# A nanobody against bacterial glutaredoxin: design review

A tyrosine, set with a proline between the two cysteines of the redox motif, is the most distinctive residue of this site on bacterial glutaredoxin. The binder under review is a nanobody (VHH). All structures and binding effects here come from computation, and none from measurement.

Target sequence: MIMITIYTKNNCPYCIRAKDLLNKRKLEYKEINISENPELLEEMLEKSQGMKTMPQIFIDEKHIGGCDDLYKYDEDVGFDMK

Starting nanobody: EVQLVESGGGVVQPGGSLRLSCAASGFTLSKRDMYWYRQAAGIERELIASILTNGSLNYVDSVKGRFTISRDNSENTMYLQMNSLRAEDTGLYYCATDRGEPGSEDFVWGQGTLVTVSS

Numbering runs sequentially along each chain and follows no antibody scheme. In the starting model, binder Tyr35 and Phe107 rest on target Pro13, while CDR3 meets target Tyr14 and Lys9. Framework Leu47 lies against target Asn11 and Ile16. Binder Asp33 and CDR2 face the target helix carrying Ile16, Arg17, Asp20 and Lys24. Each step mutates the running best, initially this design, and only an improvement is carried forward.

## The CDR contacts

Step 1. After D33N+F107Y, the binder is predicted to show a large loss in affinity relative to the running best. Asp33 in CDR1 forms a salt bridge with target Arg17, and Phe107 in CDR3 covers target Pro13. The mutations remove the charge from one and add a hydroxyl to the other. The variant has no reliable pose, so the missing charge is only a plausible cause.

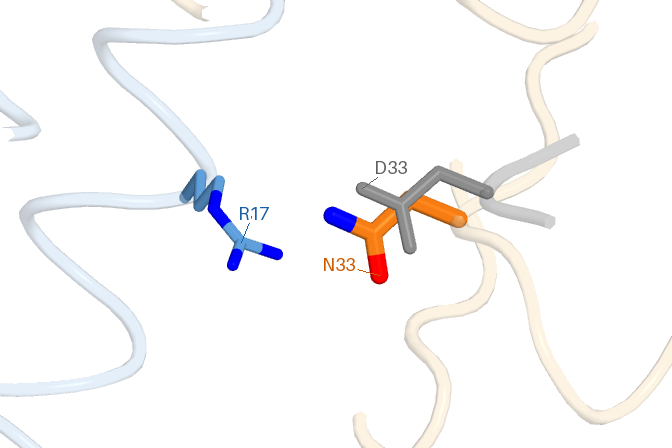
D33N beside target Arg17, with the old side chain gray, the new one orange and the target blue. Dashes in these pictures mark polar contacts in a single prediction; a bond that most other predictions lack is treated as absent in the text.

Step 2. With S56N+P102I in place, the modelled binder appears to underperform the running best. Ser56 in CDR2 hydrogen-bonds to target Asp20 and Lys24, and Pro102 in CDR3 leans on target Tyr14. Asparagine is longer than serine, and isoleucine frees a backbone that proline restrains. Either could disturb the fit, but the new contacts are uncertain.

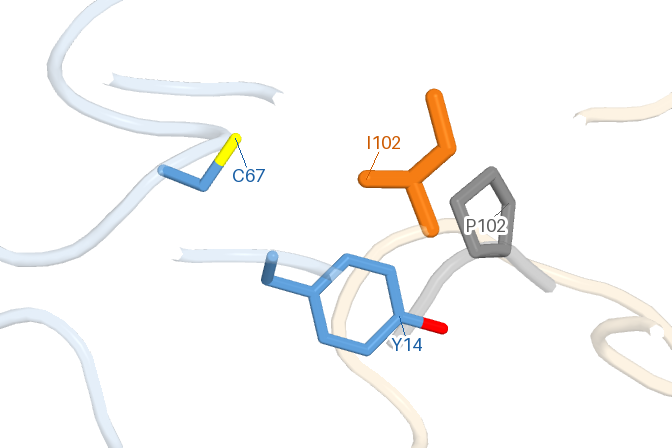
P102I near target Tyr14 and Cys67.

Step 3. The binder carrying L52T+N54D falls short of the running best in predicted binding. In CDR2, Leu52 lies across target Ile16 and Asp20, and Asn54 hydrogen-bonds to that aspartate. No dependable pose emerges, although threonine offers less nonpolar surface and the new aspartate would put like charges together.

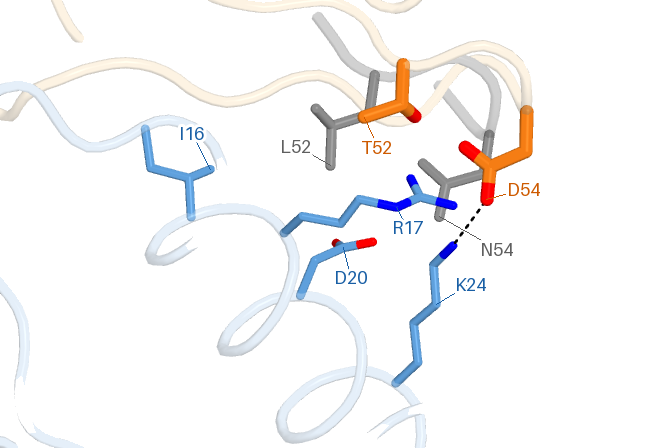
L52T+N54D facing target Ile16, Arg17, Asp20 and Lys24.

Step 4. The D33K+P102M variant looks, by prediction, like a far worse binder than the running best. Lysine puts a positive charge where Asp33 pairs with target Arg17, and flexible methionine replaces the proline on target Tyr14. Repulsion is a reasonable inference, though the variant cannot be placed with confidence.

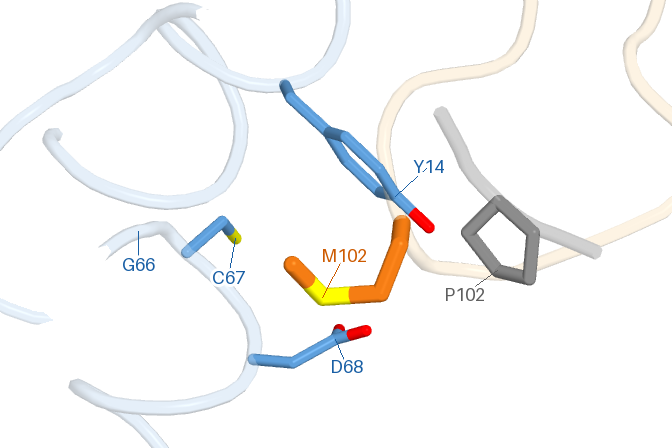
P102M laid onto the earlier design's pose, near target Tyr14, Gly66, Cys67 and Asp68.

## Target Tyr14 and the charged helix face

Step 5. Given D98P+S104G, predicted binding to the target rises. In CDR3, Ser104 only grazes target Tyr14, whereas Gly104 hydrogen-bonds to it through the backbone. Neither residue at position 98 holds a steady target contact at this stage, and binder Leu52 gains packing against target Arg17. Proline's rigidity and glycine's freedom may together help the loop settle. Both mutations are carried forward.

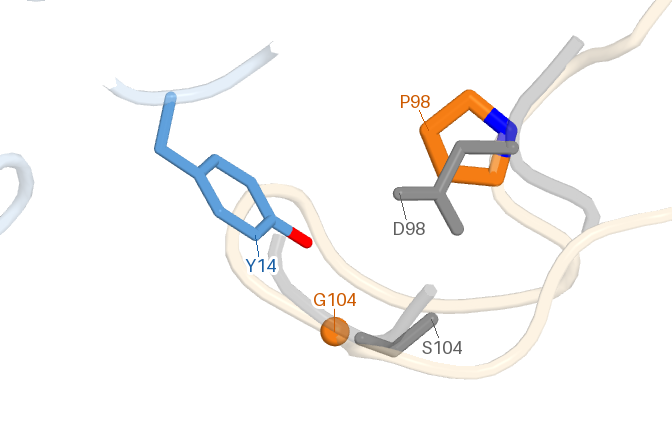
D98P+S104G with target Tyr14.

Step 6. S56G+F107W is expected to leave the binder holding the target much less tightly. Glycine lacks the hydroxyl that Ser56 offers to target Asp20 and Lys24, and tryptophan may be too bulky for the place Phe107 occupies on target Pro13. The pose is unresolved, and the two effects cannot be separated.

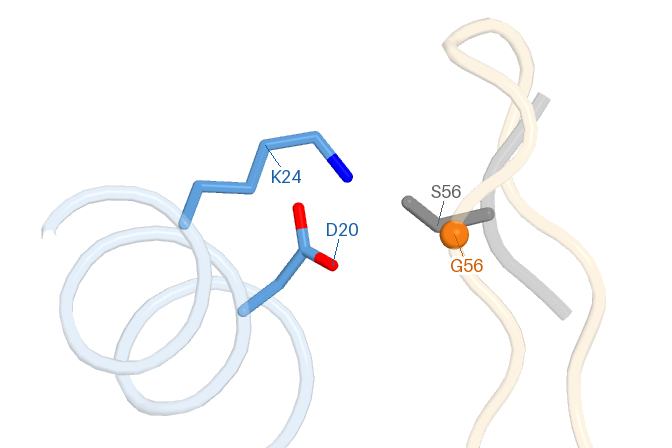
S56G opposite target Asp20 and Lys24.

Step 7. After D33E+N54V, computed affinity falls far below that of the running best. Glutamate keeps the charge that pairs with target Arg17 but holds it farther out. Valine cannot reproduce the side-chain hydrogen bond from Asn54 to target Asp20. With no trustworthy pose, it remains open whether glutamate alone would be tolerated.

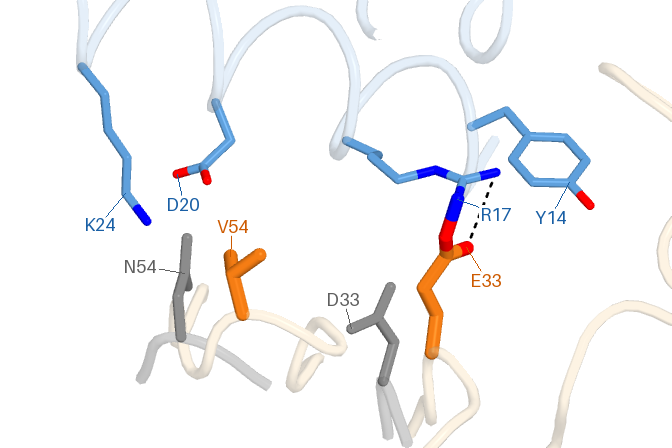
D33E+N54V with target Tyr14, Arg17, Asp20 and Lys24.

Step 8. With D33Q+G104W in place, the binder is predicted to trail the running best by a wide margin. Glutamine gives up the salt bridge to target Arg17, and tryptophan adds bulk where the Gly104 backbone bonds to target Tyr14. Both could contribute, but the model settles on no clear arrangement.

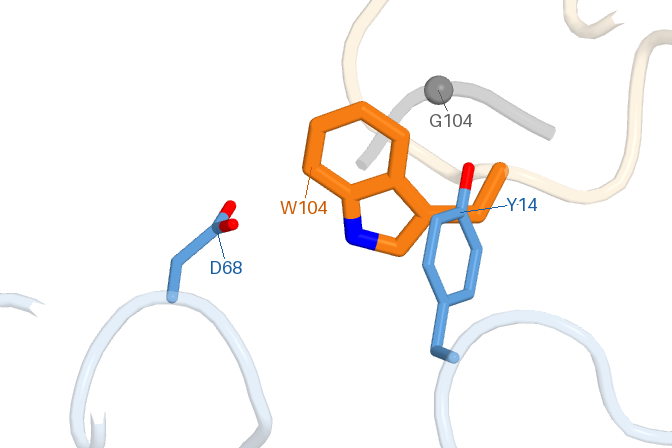
G104W laid onto the earlier design's pose, beside target Tyr14 and Asp68.

## Target Pro13 and its surroundings

Step 9. The binder carrying Y35H+T53S outperforms the running best in predicted binding. His35 in CDR1 sits on target Pro13, as the tyrosine does before it. In CDR2, Thr53 hardly reaches target Arg17, while Ser53 hydrogen-bonds to it, perhaps because the hydroxyl turns more freely without a neighbouring methyl. Neither mutation is tested alone, and both join the running best.

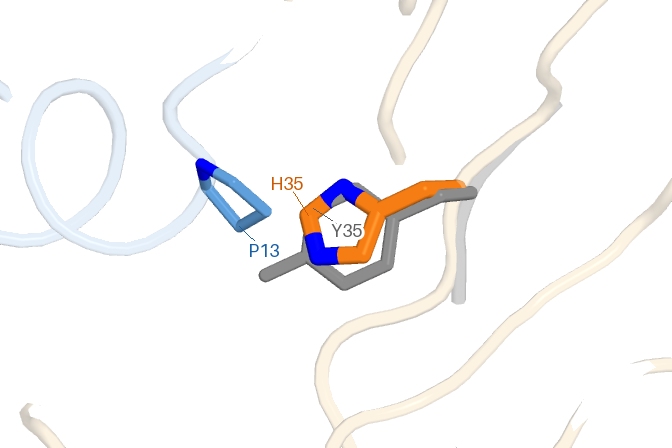
Y35H against target Pro13.

Step 10. The E105R+F107L variant is modelled as a better binder than the running best. Glu105 in CDR3, paired with target Lys9 at the start, has no steady partner by now. Arg105 lies along target Tyr14 and hydrogen-bonds to the backbone of target Met54, a role that appears to suit a long side chain tipped with donors. Leu107 keeps the phenylalanine's contact with target Pro13. Both mutations are kept.

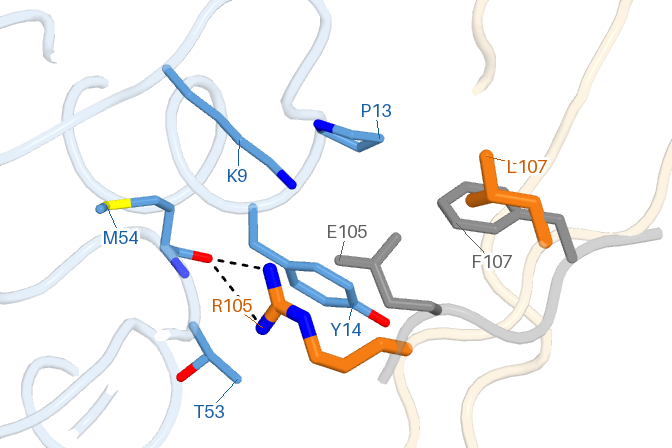
E105R+F107L with target Lys9, Pro13, Tyr14, Thr53 and Met54.

Step 11. Given N58I+G104N, predicted binding drops sharply. Asn58 in CDR2 touches target Ile16, and Ile58 also reaches target Pro13, but Asn104 loses the glycine's bond to target Tyr14. The pose shifts. Binder Asp33 leaves its salt bridge with Arg17 for Tyr14, binder Ser56 bonds to Arg17, and binder Leu47 and Leu52 lift off Ile16. The added nonpolar contact seems a poor trade for this rearrangement.

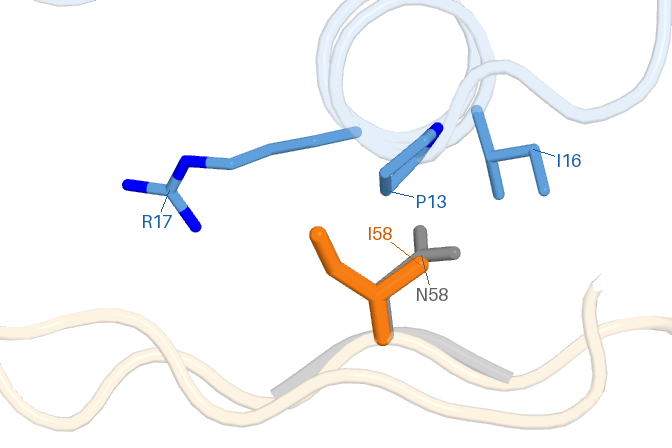
N58I near target Pro13, Ile16 and Arg17, with the old binder laid onto the new pose.

Step 12. H35F+S50Y is expected to leave the binder gripping the target far less tightly. Phe35 stays on target Pro13, and Tyr50 in CDR2 presses on target Ile16, which Ser50 only brushes. However, binder Leu47 loses Pro13 and binder Asn58 loses Ile16. The added bulk may crowd residues that already cover this patch.

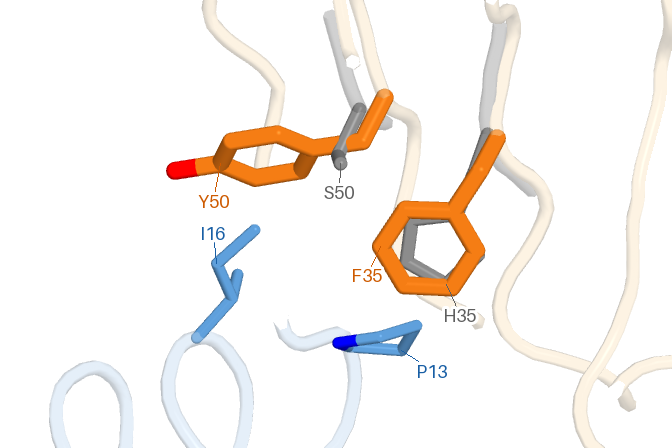
H35F+S50Y with target Pro13 and Ile16.

## The target helix and the Met54 loop

Step 13. After L52T+R105E, the binder shows a large computed loss in affinity. Leu52 spans target Ile16, Arg17 and Asp20, whereas Thr52 keeps only Asp20, adding a hydrogen bond to it. Glu105 merely skims target Tyr14, Thr53 and Met54, without the arginine's hydrogen bond. Binder Arg45, Leu47 and Ser53 also lose contacts with target Asn11, Pro13 and Arg17, respectively, which suggests a general loosening.

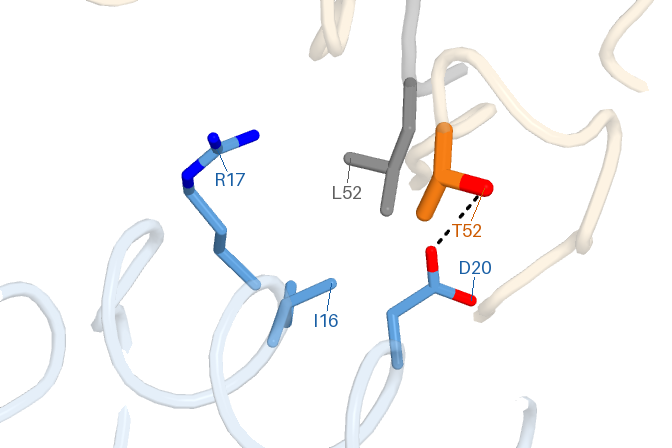
L52T beside target Ile16, Arg17 and Asp20.

Step 14. With D33Y+L52W in place, the modelled binder appears to underperform the running best badly. Large aromatic rings replace both the acid paired with target Arg17 and the leucine lying on the helix. No convincing pose results, so lost charge and crowding remain inferences.

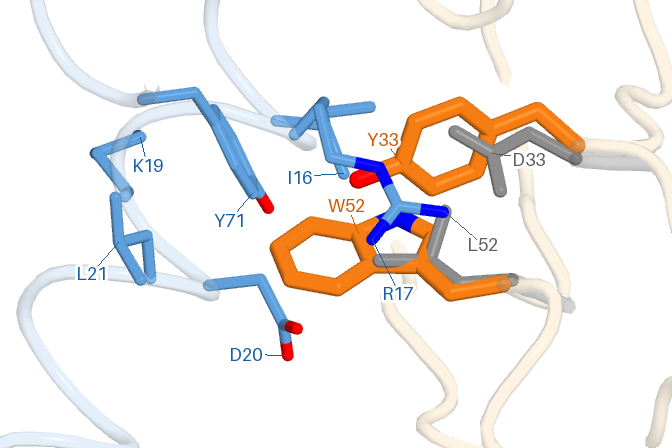
D33Y+L52W laid onto the earlier design's pose, among target residues including Ile16, Arg17 and Asp20.

Step 15. The binder carrying H35Y+R105Q matches the running best in predicted binding. Tyr35 keeps the contact with target Pro13 and adds a hydrogen bond to its backbone. Gln105 reproduces the arginine's contacts with target Tyr14 and Met54 and also meets target Thr53, while binder Asn58 loses Ile16. A positive charge at position 105 therefore seems dispensable. The running best is unchanged.

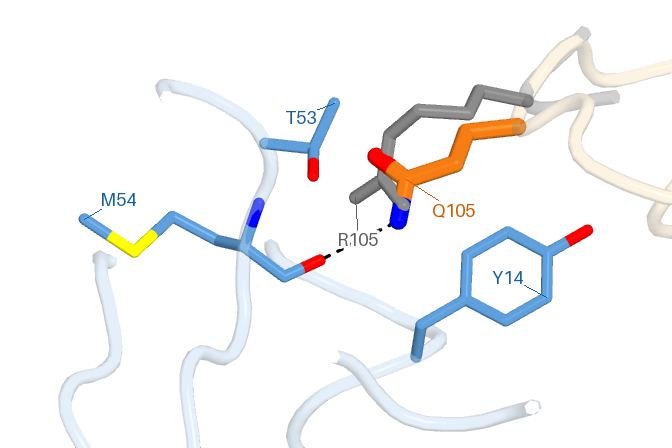
R105Q with target Tyr14, Thr53 and Met54.

Step 16. The N54Y+S56K variant is predicted to be a much worse binder than the running best. Tyr54 retains the hydrogen bond to target Asp20 and rests against Asp20 and Lys24. Lys56 exchanges the serine's hydrogen bonds for a salt bridge to Asp20. Meanwhile, binder Leu52 loses target Ile16 and Arg17, and binder Asn58 loses Ile16. The longer side chains may prop CDR2 away from the helix.

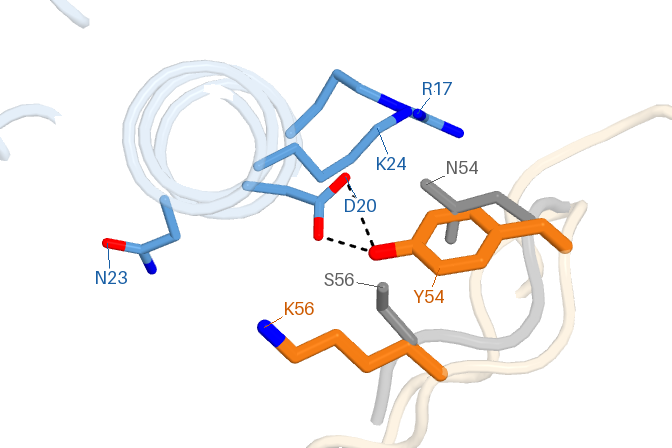
N54Y+S56K facing target Arg17, Asp20, Asn23 and Lys24.

Step 17. Given H35K+P98V, computed binding drops steeply. In the running best, His35 covers target Pro13, and Pro98 now touches target Tyr14. Lysine replaces a flat ring with a flexible charged chain, and valine may relax CDR3. The pose is too uncertain to confirm either explanation.

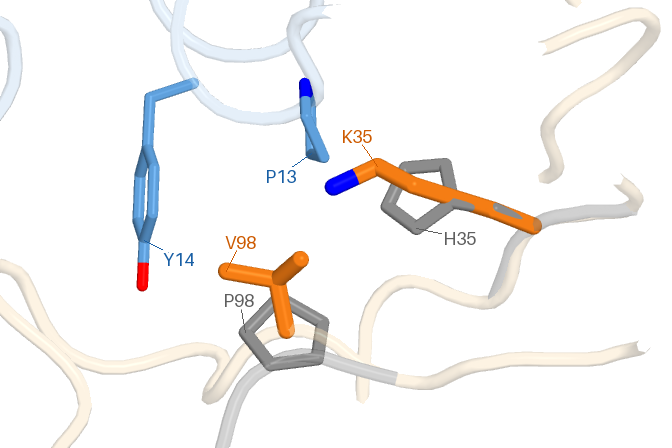
H35K+P98V laid onto the earlier design's pose, with target Pro13 and Tyr14.

Step 18. N54S+R105Q is expected to leave the binder holding the target about as tightly. Ser54 preserves the asparagine's hydrogen bond to target Asp20, and Gln105 again stands in for arginine at target Tyr14 and Met54. Binder Leu52 and Ser53 lose their contacts with target Arg17, so those may be of secondary importance. The mutations are not carried forward.

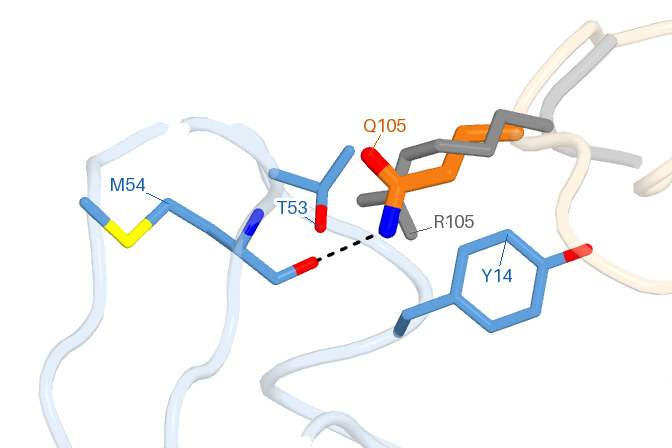
R105Q beside target Tyr14, Thr53 and Met54.

Step 19. After H35Y+G104N, predicted affinity is roughly at parity with the running best, which stays in place. Tyr35 again rests on target Pro13 and bonds to its backbone, while Asn104 gives up the glycine's bond to target Tyr14. These changes may offset each other. The result also points to N58I, alone or combined with G104N, as the likelier source of the loss in step 11.

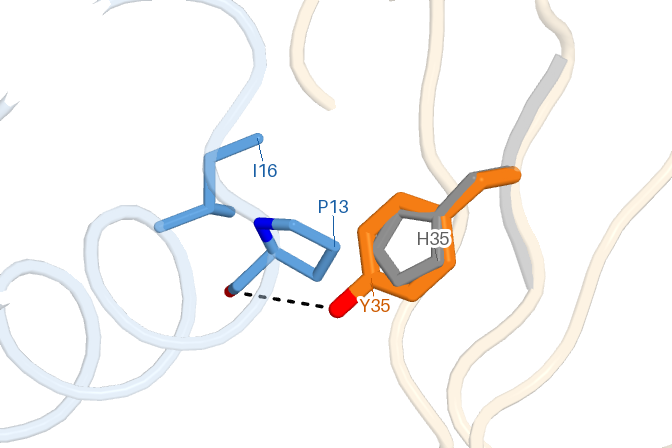
H35Y near target Pro13 and Ile16.

## The whole interface

The overall best is the design from step 10, which carries Y35H+T53S+D98P+S104G+E105R+F107L. It is predicted to bind far better than the start, and confidence in its modelled interface is moderate.

Final nanobody: EVQLVESGGGVVQPGGSLRLSCAASGFTLSKRDMHWYRQAAGIERELIASILSNGSLNYVDSVKGRFTISRDNSENTMYLQMNSLRAEDTGLYYCATPRGEPGGRDLVWGQGTLVTVSS

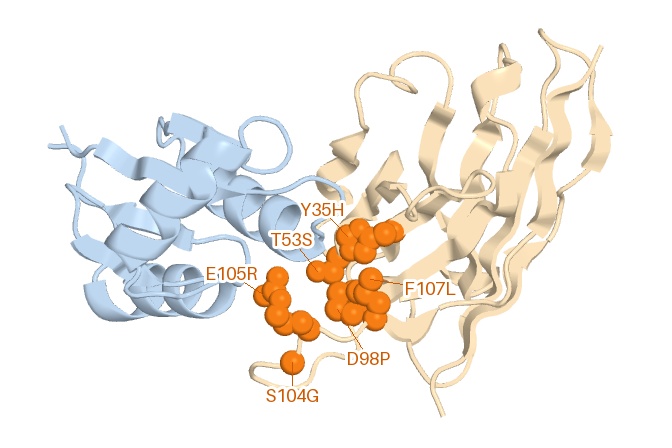
The final complex, with the target pale blue, the binder pale orange and side chains that differ from the start as orange spheres.

Along the target helix, the predictions favor aspartate at binder position 33 opposite Arg17, and leucine at 52 across Ile16, Arg17 and Asp20. Every variant replacing either fares worse, though always alongside a second mutation. Small polar side chains suit the rest of this CDR2 face: serine at 53 and 56, asparagine or serine at 54, and asparagine at 58. Framework Arg45 and Leu47 add backbone hydrogen bonds to target Asn11, and neither position is varied.

Around target Pro13, the predictions favor histidine or tyrosine at binder position 35 and a nonpolar residue such as leucine at 107. At target Tyr14, they favor a CDR3 with Pro98 and Gly104, although asparagine at 104 is tolerated alongside Tyr35. Position 105 is best served by a long hydrogen-bond donor, arginine or glutamine, that reaches the backbone of target Met54. The changes to avoid appear to be removing the acid at 33, placing one at 54 or 105, and adding bulk in CDR2 that gains a local contact at the expense of existing packing on target Ile16.